The target is a YCII-related domain-containing protein from Mucorineae fungi, and the sequence used here may be just one domain of it.

Target sequence: MLNKLISCSGFRQVTRRCFTTNGLVLDKKQFVVVVKDYEDSECLQRRLEIREKHLSKAHDAKDNGTLLAGGAILDDHASGKMKGSVLLVSAGSPEEVETMIKSDPYYKAKVWESWRIHPIKLAIGF

Starting nanobody (VHH) sequence: EVQLVESGGGLVQPGGSLRLSCTASGMDSTIYGMGWYRQAPGNQRELAATIIKDGIKVYADSVKGRFTISRDKNTVYLQMNSLKPEDTAVYYCHLFSWGPFGFETDYWGQGTQVTVSS

The site on the target takes in a helical stretch from Leu44 to Leu55, the strand residues Ala72 and Leu74, and a loop from His77 to Met82. Residues are numbered sequentially along each chain, with no antibody numbering scheme. Every structure and binding change below is a computational prediction, and none was measured. Each design was built on the best one so far, called the reference, and compared with it.

The first design introduced Ile56Glu/Val58Ile in CDR2. The starting nanobody could not be placed reliably on the target, so the old residues had no contacts to go by. Predicted affinity rose, and this design became the reference. Glu56 formed a salt bridge with the target's Lys81, while Ile58 lay against the target's Leu44, Gln45 and Leu48. A charge pair beside a hydrophobic contact could help fix the orientation, though the two contributions were not separated.

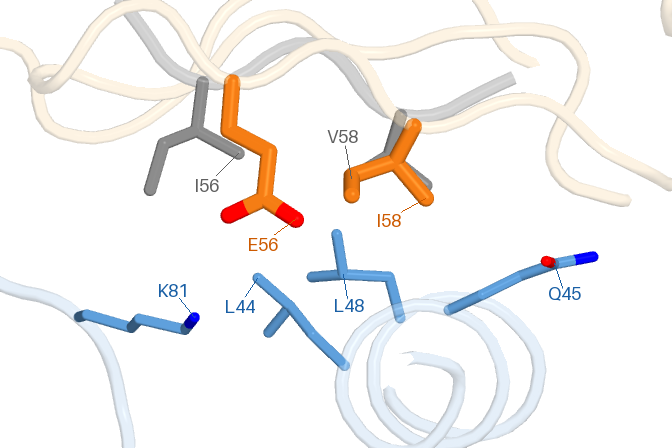
Ile56Glu/Val58Ile near the target's Leu44, Gln45, Leu48 and Lys81, with old side chains in gray, new ones in orange and target residues in blue. Dashes in these pictures mark polar contacts in a single prediction; only those that persist from model to model count as bonds in the text.

Phe96Trp/Glu104Arg changed two CDR3 residues. Phe96 had rested against the target's Arg51 and Met82, and Glu104 had formed a salt bridge with that same arginine. The result was a large predicted loss, with no dependable binding orientation. Arg104 may have been repelled by Arg51, the larger tryptophan may not have fitted, or both.

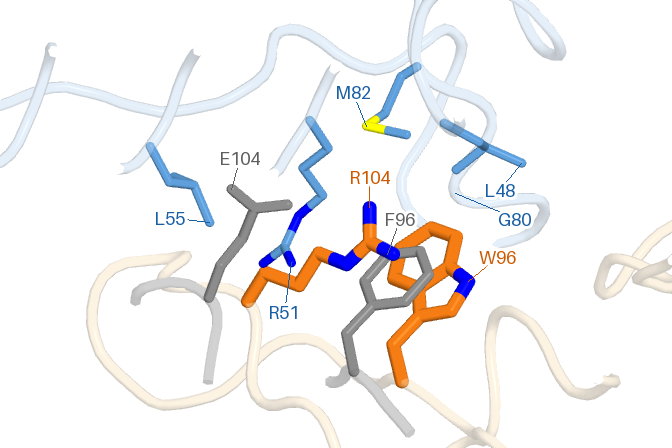
Phe96Trp/Glu104Arg with the target's Leu48, Arg51, Leu55, Gly80 and Met82.

Asp54Phe replaced a CDR2 residue that touched the target's Ser79. Predicted binding was essentially unchanged, and the reference stayed. The ring reached the target's Lys81 as well as Ser79, but neither that contact nor the old negative charge seemed to matter much.

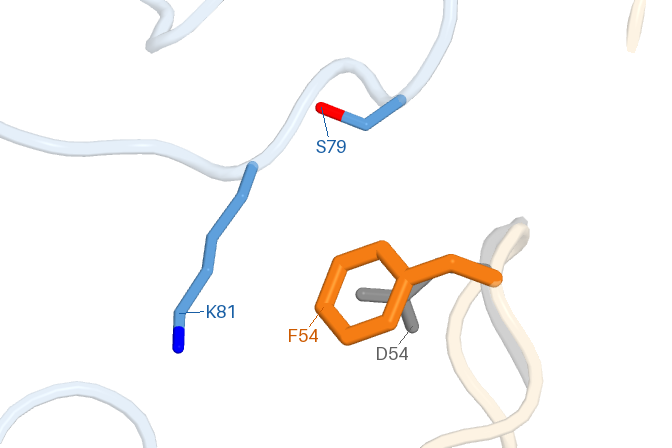
Asp54Phe beside the target's Ser79 and Lys81.

Phe96Leu returned to the ring that lay against the target's Arg51 and Met82. This design scored above the reference and replaced it. Leu96 kept the Arg51 contact but lost Met82 in this model. A smaller, branched hydrophobic group may fit better along the arginine's aliphatic stem, although the contacts alone did not explain the gain.

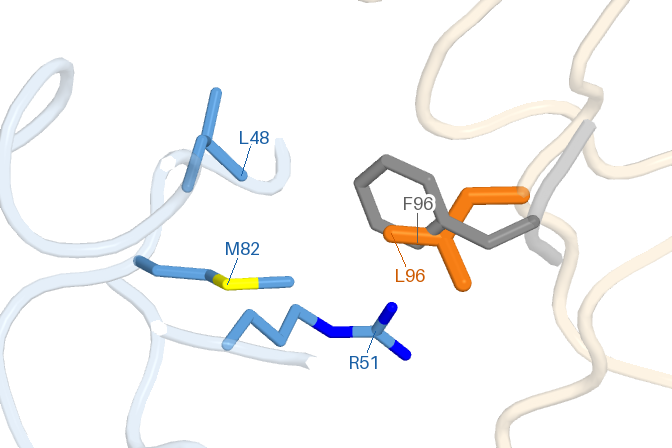
Phe96Leu among the target's Leu48, Arg51 and Met82.

In CDR1, Thr30Phe enlarged a residue with no consistent target contact. The mutation was predicted to be tolerated, with no advantage, and was not kept. Phe30 found no stable partner in this model either, and the binder's Tyr32 lost contact with the target's Lys81.

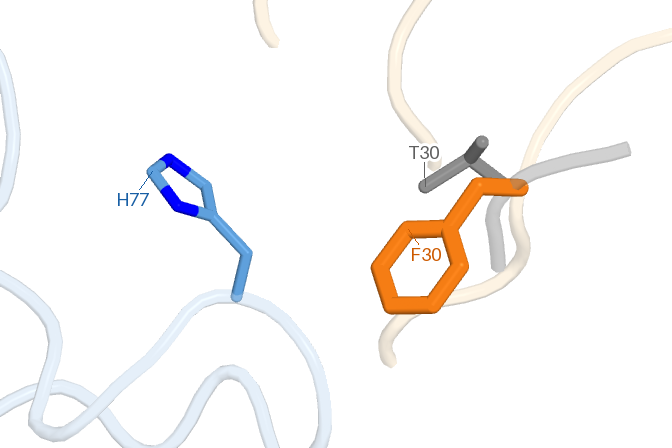
Thr30Phe with the target's His77.

Tyr32Leu altered a CDR1 residue that lay across the target's Gly80, Lys81 and Met82 and hydrogen-bonded to the Met82 backbone. Predicted affinity fell sharply, and the model could no longer place the binder with confidence. Leucine has neither the flat ring nor the hydroxyl, and this design could not tell which was missed.

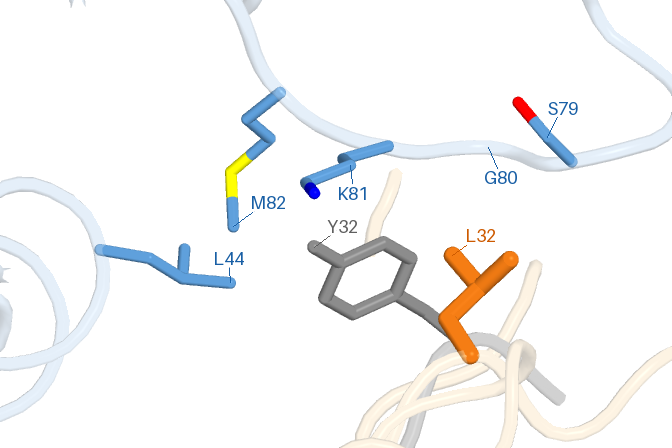
Tyr32Leu with the target's Leu44 and its loop from Ser79 to Met82.

Tyr59Asn changed a CDR2 residue whose backbone hydrogen-bonded to the target's Gln45. It scored level with the reference and was set aside. Asn59 made the same bond, as might be expected for an interaction that does not use the side chain.

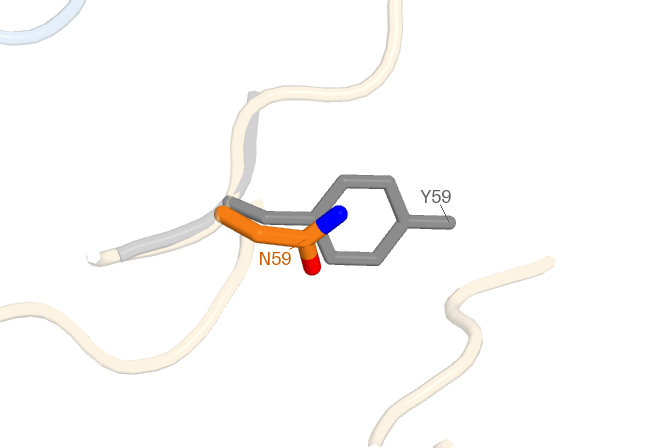
Tyr59Asn, with no target residue close enough to be drawn.

Next came Lys53Thr/Leu96Tyr. The binder's Lys53, in CDR2, had touched the target's Ala78 and hydrogen-bonded to the backbone of both His77 and Ala78, while Leu96 met the target's Arg51. Predicted binding was weaker. Thr53 shifted its contact and hydrogen bond to the target's Ser79, Tyr96 touched Arg51 and Met82, and the target's Lys81 traded the binder's Tyr32 for its Ile52. The shorter reach of threonine or the return of a ring at 96 could each account for the loss.

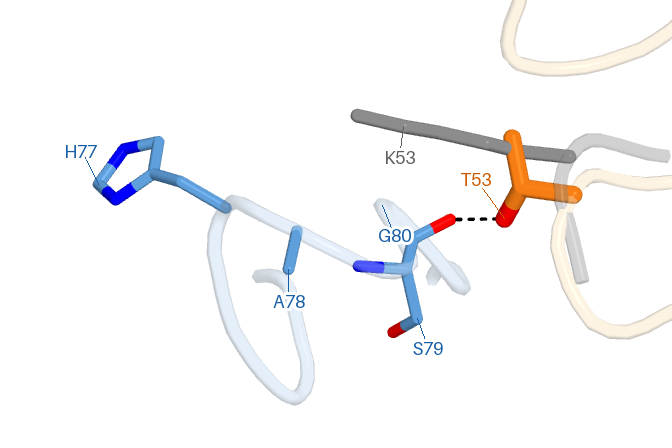
Lys53Thr beside the target's His77, Ala78, Ser79 and Gly80.

Leu96Ala cut the side chain lying against the target's Arg51 down to a methyl group. This was predicted to be severely damaging. Ala96 had no lasting target contact, and a new one between the binder's Arg45 and the target's Glu52 did not compensate. Position 96 apparently needed enough bulk to reach the arginine.

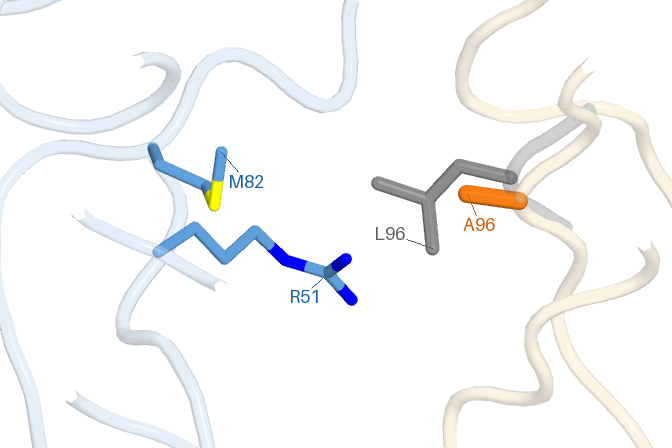
Leu96Ala near the target's Arg51 and Met82.

Thr50Met lengthened a CDR2 residue that only grazed the target's Leu48. Predicted affinity held steady, so the threonine stayed. Met50 did make fuller contact with Leu48, showing that added hydrophobic contact need not bring a predicted gain.

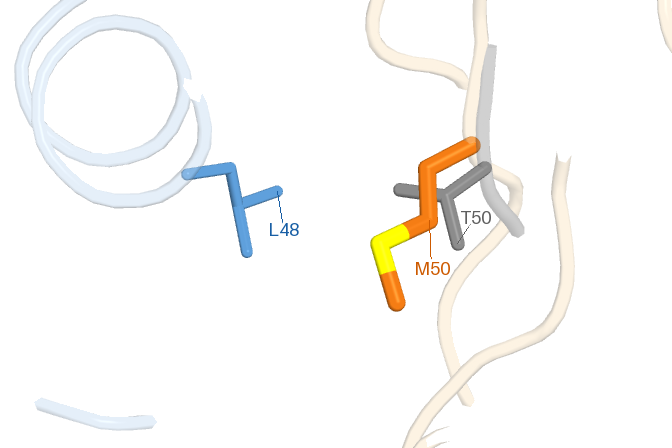
Thr50Met next to the target's Leu48.

Tyr32Phe removed just the hydroxyl from the residue that spanned the target's Gly80 to Met82 and bonded to the Met82 backbone. There was no appreciable predicted change, and the tyrosine was retained. Phe32 touched only Gly80, and the binder's Trp98 lost contact with the target's Leu74. Set beside Tyr32Leu, this suggested that the aromatic ring mattered and the hydrogen bond was dispensable.

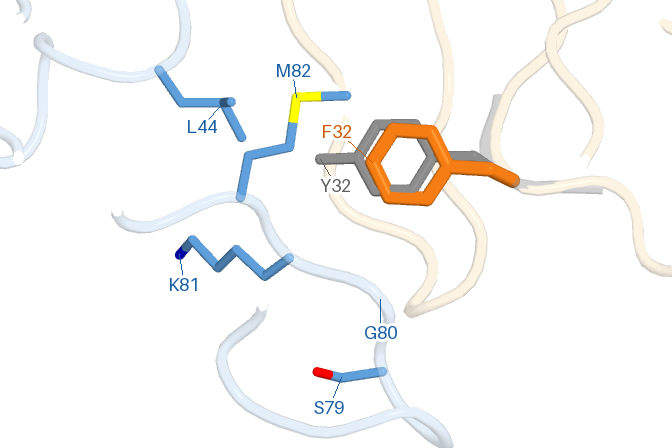
Tyr32Phe with the target's Leu44, Ser79, Gly80, Lys81 and Met82.

Gly33Leu/Glu104Met paired a CDR1 position that had no regular target contact with the glutamate that formed a salt bridge to the target's Arg51. The pair gave a predicted gain and became the reference. Leu33 settled against the target's Leu48, and Met104 brushed the target's Ala72, Leu74 and Met82. The binder's Lys53 and Lys64 lost hydrogen bonds to the target's His77 backbone and Gln45, respectively. The new hydrophobic contacts plausibly outweighed the lost polar ones, but neither mutation could be credited alone.

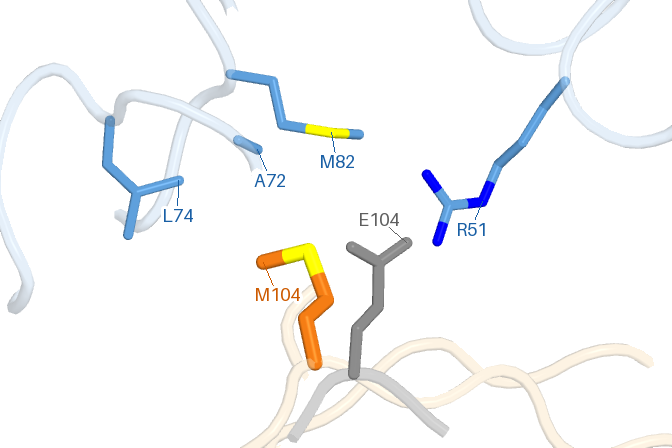
Glu104Met among the target's Arg51, Ala72, Leu74 and Met82.

In Thr50Leu/Leu96Glu, the old threonine had lightly touched the target's Leu48, and the old leucine now contacted both Arg51 and Met82 on the target. The design scored far below the reference, with no trustworthy placement. Glutamate might seem a natural partner for arginine, but a charge may be costly in a spot suited to hydrophobic packing. The branched Leu50 could also have been responsible.

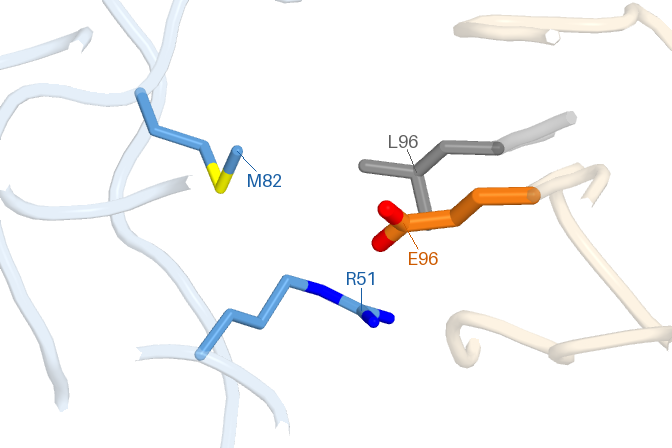
Leu96Glu near the target's Arg51 and Met82.

Leu96Gln/Asp106Ser replaced that same leucine along with a CDR3 aspartate that formed a salt bridge to the target's Arg51. Predicted binding was much weaker, and again the orientation was uncertain. The pair removed both hydrophobic and electrostatic support for Arg51, and either loss might have been enough.

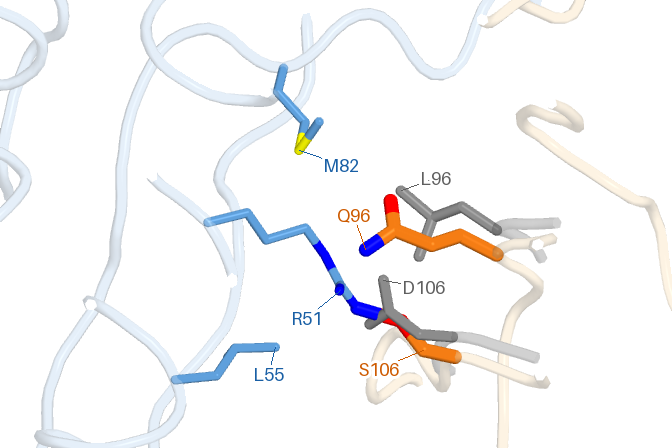
Leu96Gln/Asp106Ser with the target's Arg51, Leu55 and Met82.

Trp98Arg exchanged a CDR3 ring that rested against the target's Leu74 and His77 for a flexible, charged side chain. It was predicted to be advantageous and was carried forward. Arg98 itself had no persistent target contact, but the binder's Lys53 now lay against the target's Ala78 and Ser79, and Met104 firmed up against the target's Ala72. The benefit may have been indirect, with neighboring residues settling closer once the bulky ring was gone.

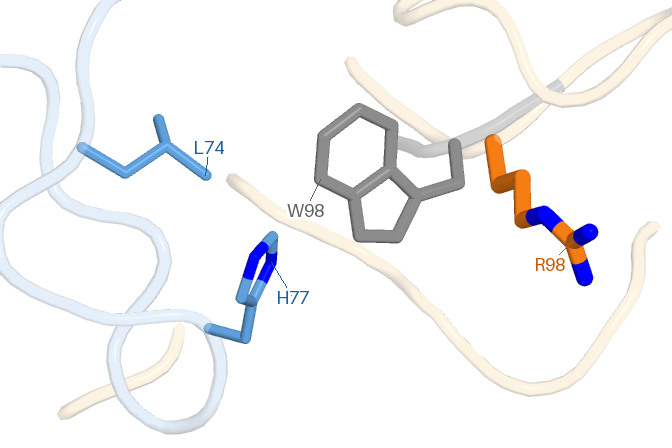
Trp98Arg near the target's Leu74 and His77.

Thr30Phe was then tried on this reference, where the threonine still had no consistent partner. Predicted affinity rose, making this the new reference. Phe30 lay against the target's His77, Ala78 and Gly80, and the binder's Ile52 gained contact with the target's Lys81. Meanwhile, the binder's Lys53 lost its bond to the Ala78 backbone, and Leu96 lost touch with the target's Met82. The same mutation had been neutral earlier, so the intervening changes at 33, 98 and 104 probably helped the ring reach the loop.

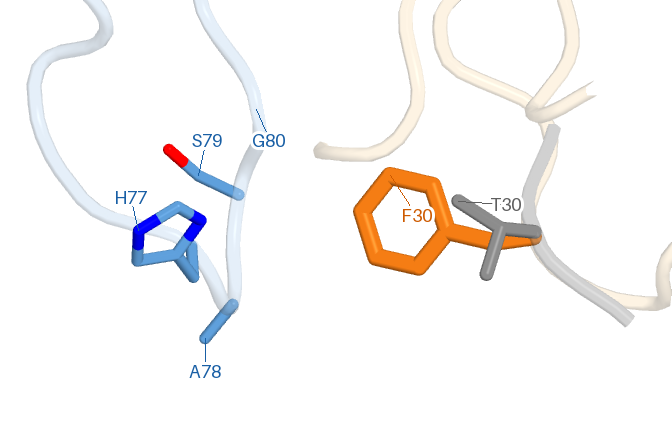
Thr30Phe with the target's loop from His77 to Gly80.

Phe30Asn put a small polar residue in place of the ring touching the target's His77, Ala78 and Gly80. The outcome was a predicted loss. Asn30 did not hold on to the loop, and the surrounding contacts reverted: the binder's Lys53 and Leu96 regained theirs, while Ile52 left the target's Lys81. This supported the idea that the ring's broad surface had supplied the benefit.

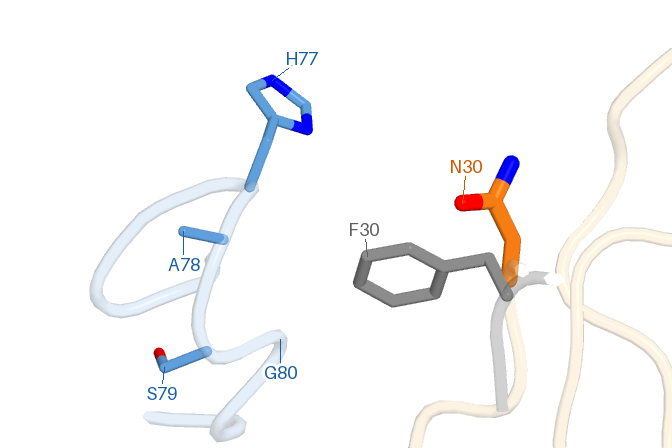
Phe30Asn beside the target's His77, Ala78, Ser79 and Gly80.

The best design overall carried Thr30Phe/Gly33Leu/Ile56Glu/Val58Ile/Phe96Leu/Trp98Arg/Glu104Met. It scored far above the starting nanobody and had a confidently predicted interface.

Its sequence: EVQLVESGGGLVQPGGSLRLSCTASGMDSFIYLMGWYRQAPGNQRELAATIIKDGEKIYADSVKGRFTISRDKNTVYLQMNSLKPEDTAVYYCHLLSRGPFGFMTDYWGQGTQVTVSS

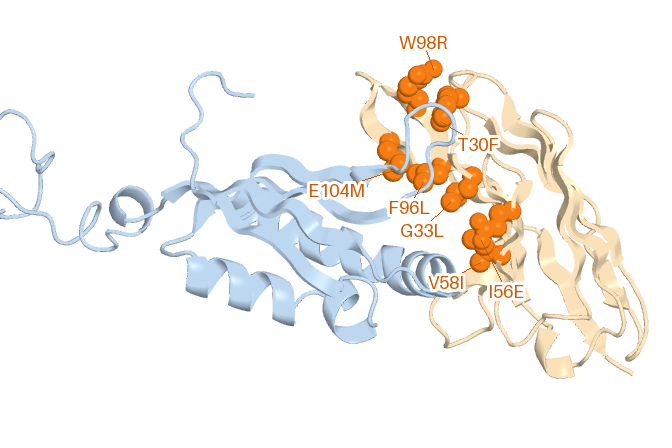
The whole final complex, with the target in pale blue, the binder in pale orange and the side chains that differ from the start as orange spheres.

Along the target's helix, the predictions favor hydrophobic side chains edged by polar ones. The binder's Leu33, Ile52 and Ile58 covered the target's Leu44 and Leu48, while the binder's Leu96 and Asp106 gave the target's Arg51 a nonpolar surface and a countercharge. The framework also took part, though it was never mutated: the binder's Arg45 and Trp108 met the target's Glu52, Asp61 and Lys64 bonded to its Gln45, Tyr37 to its Leu48 backbone and Gln44 to its Lys53.

At the target's loop and strand, the predictions favor an aromatic ring at binder position 32 and, once the surroundings allow it, another at 30. They also support Glu56 opposite the target's Lys81 and Met104 against its Ala72 and Met82, although each arrived with a second mutation. Position 98 did better with arginine than with tryptophan, while the substitutions tried alone at 50, 54 and 59 made little difference.

The clearest things to avoid are losing the ring at 32 and shrinking 96 to alanine. Larger or polar residues at 96, arginine at 104 and removal of Asp106 appeared only in paired mutations, but every such pair weakened predicted binding. Of the residues tried opposite the target's Arg51, the predictions favor a medium-sized hydrophobic one, leucine, at position 96.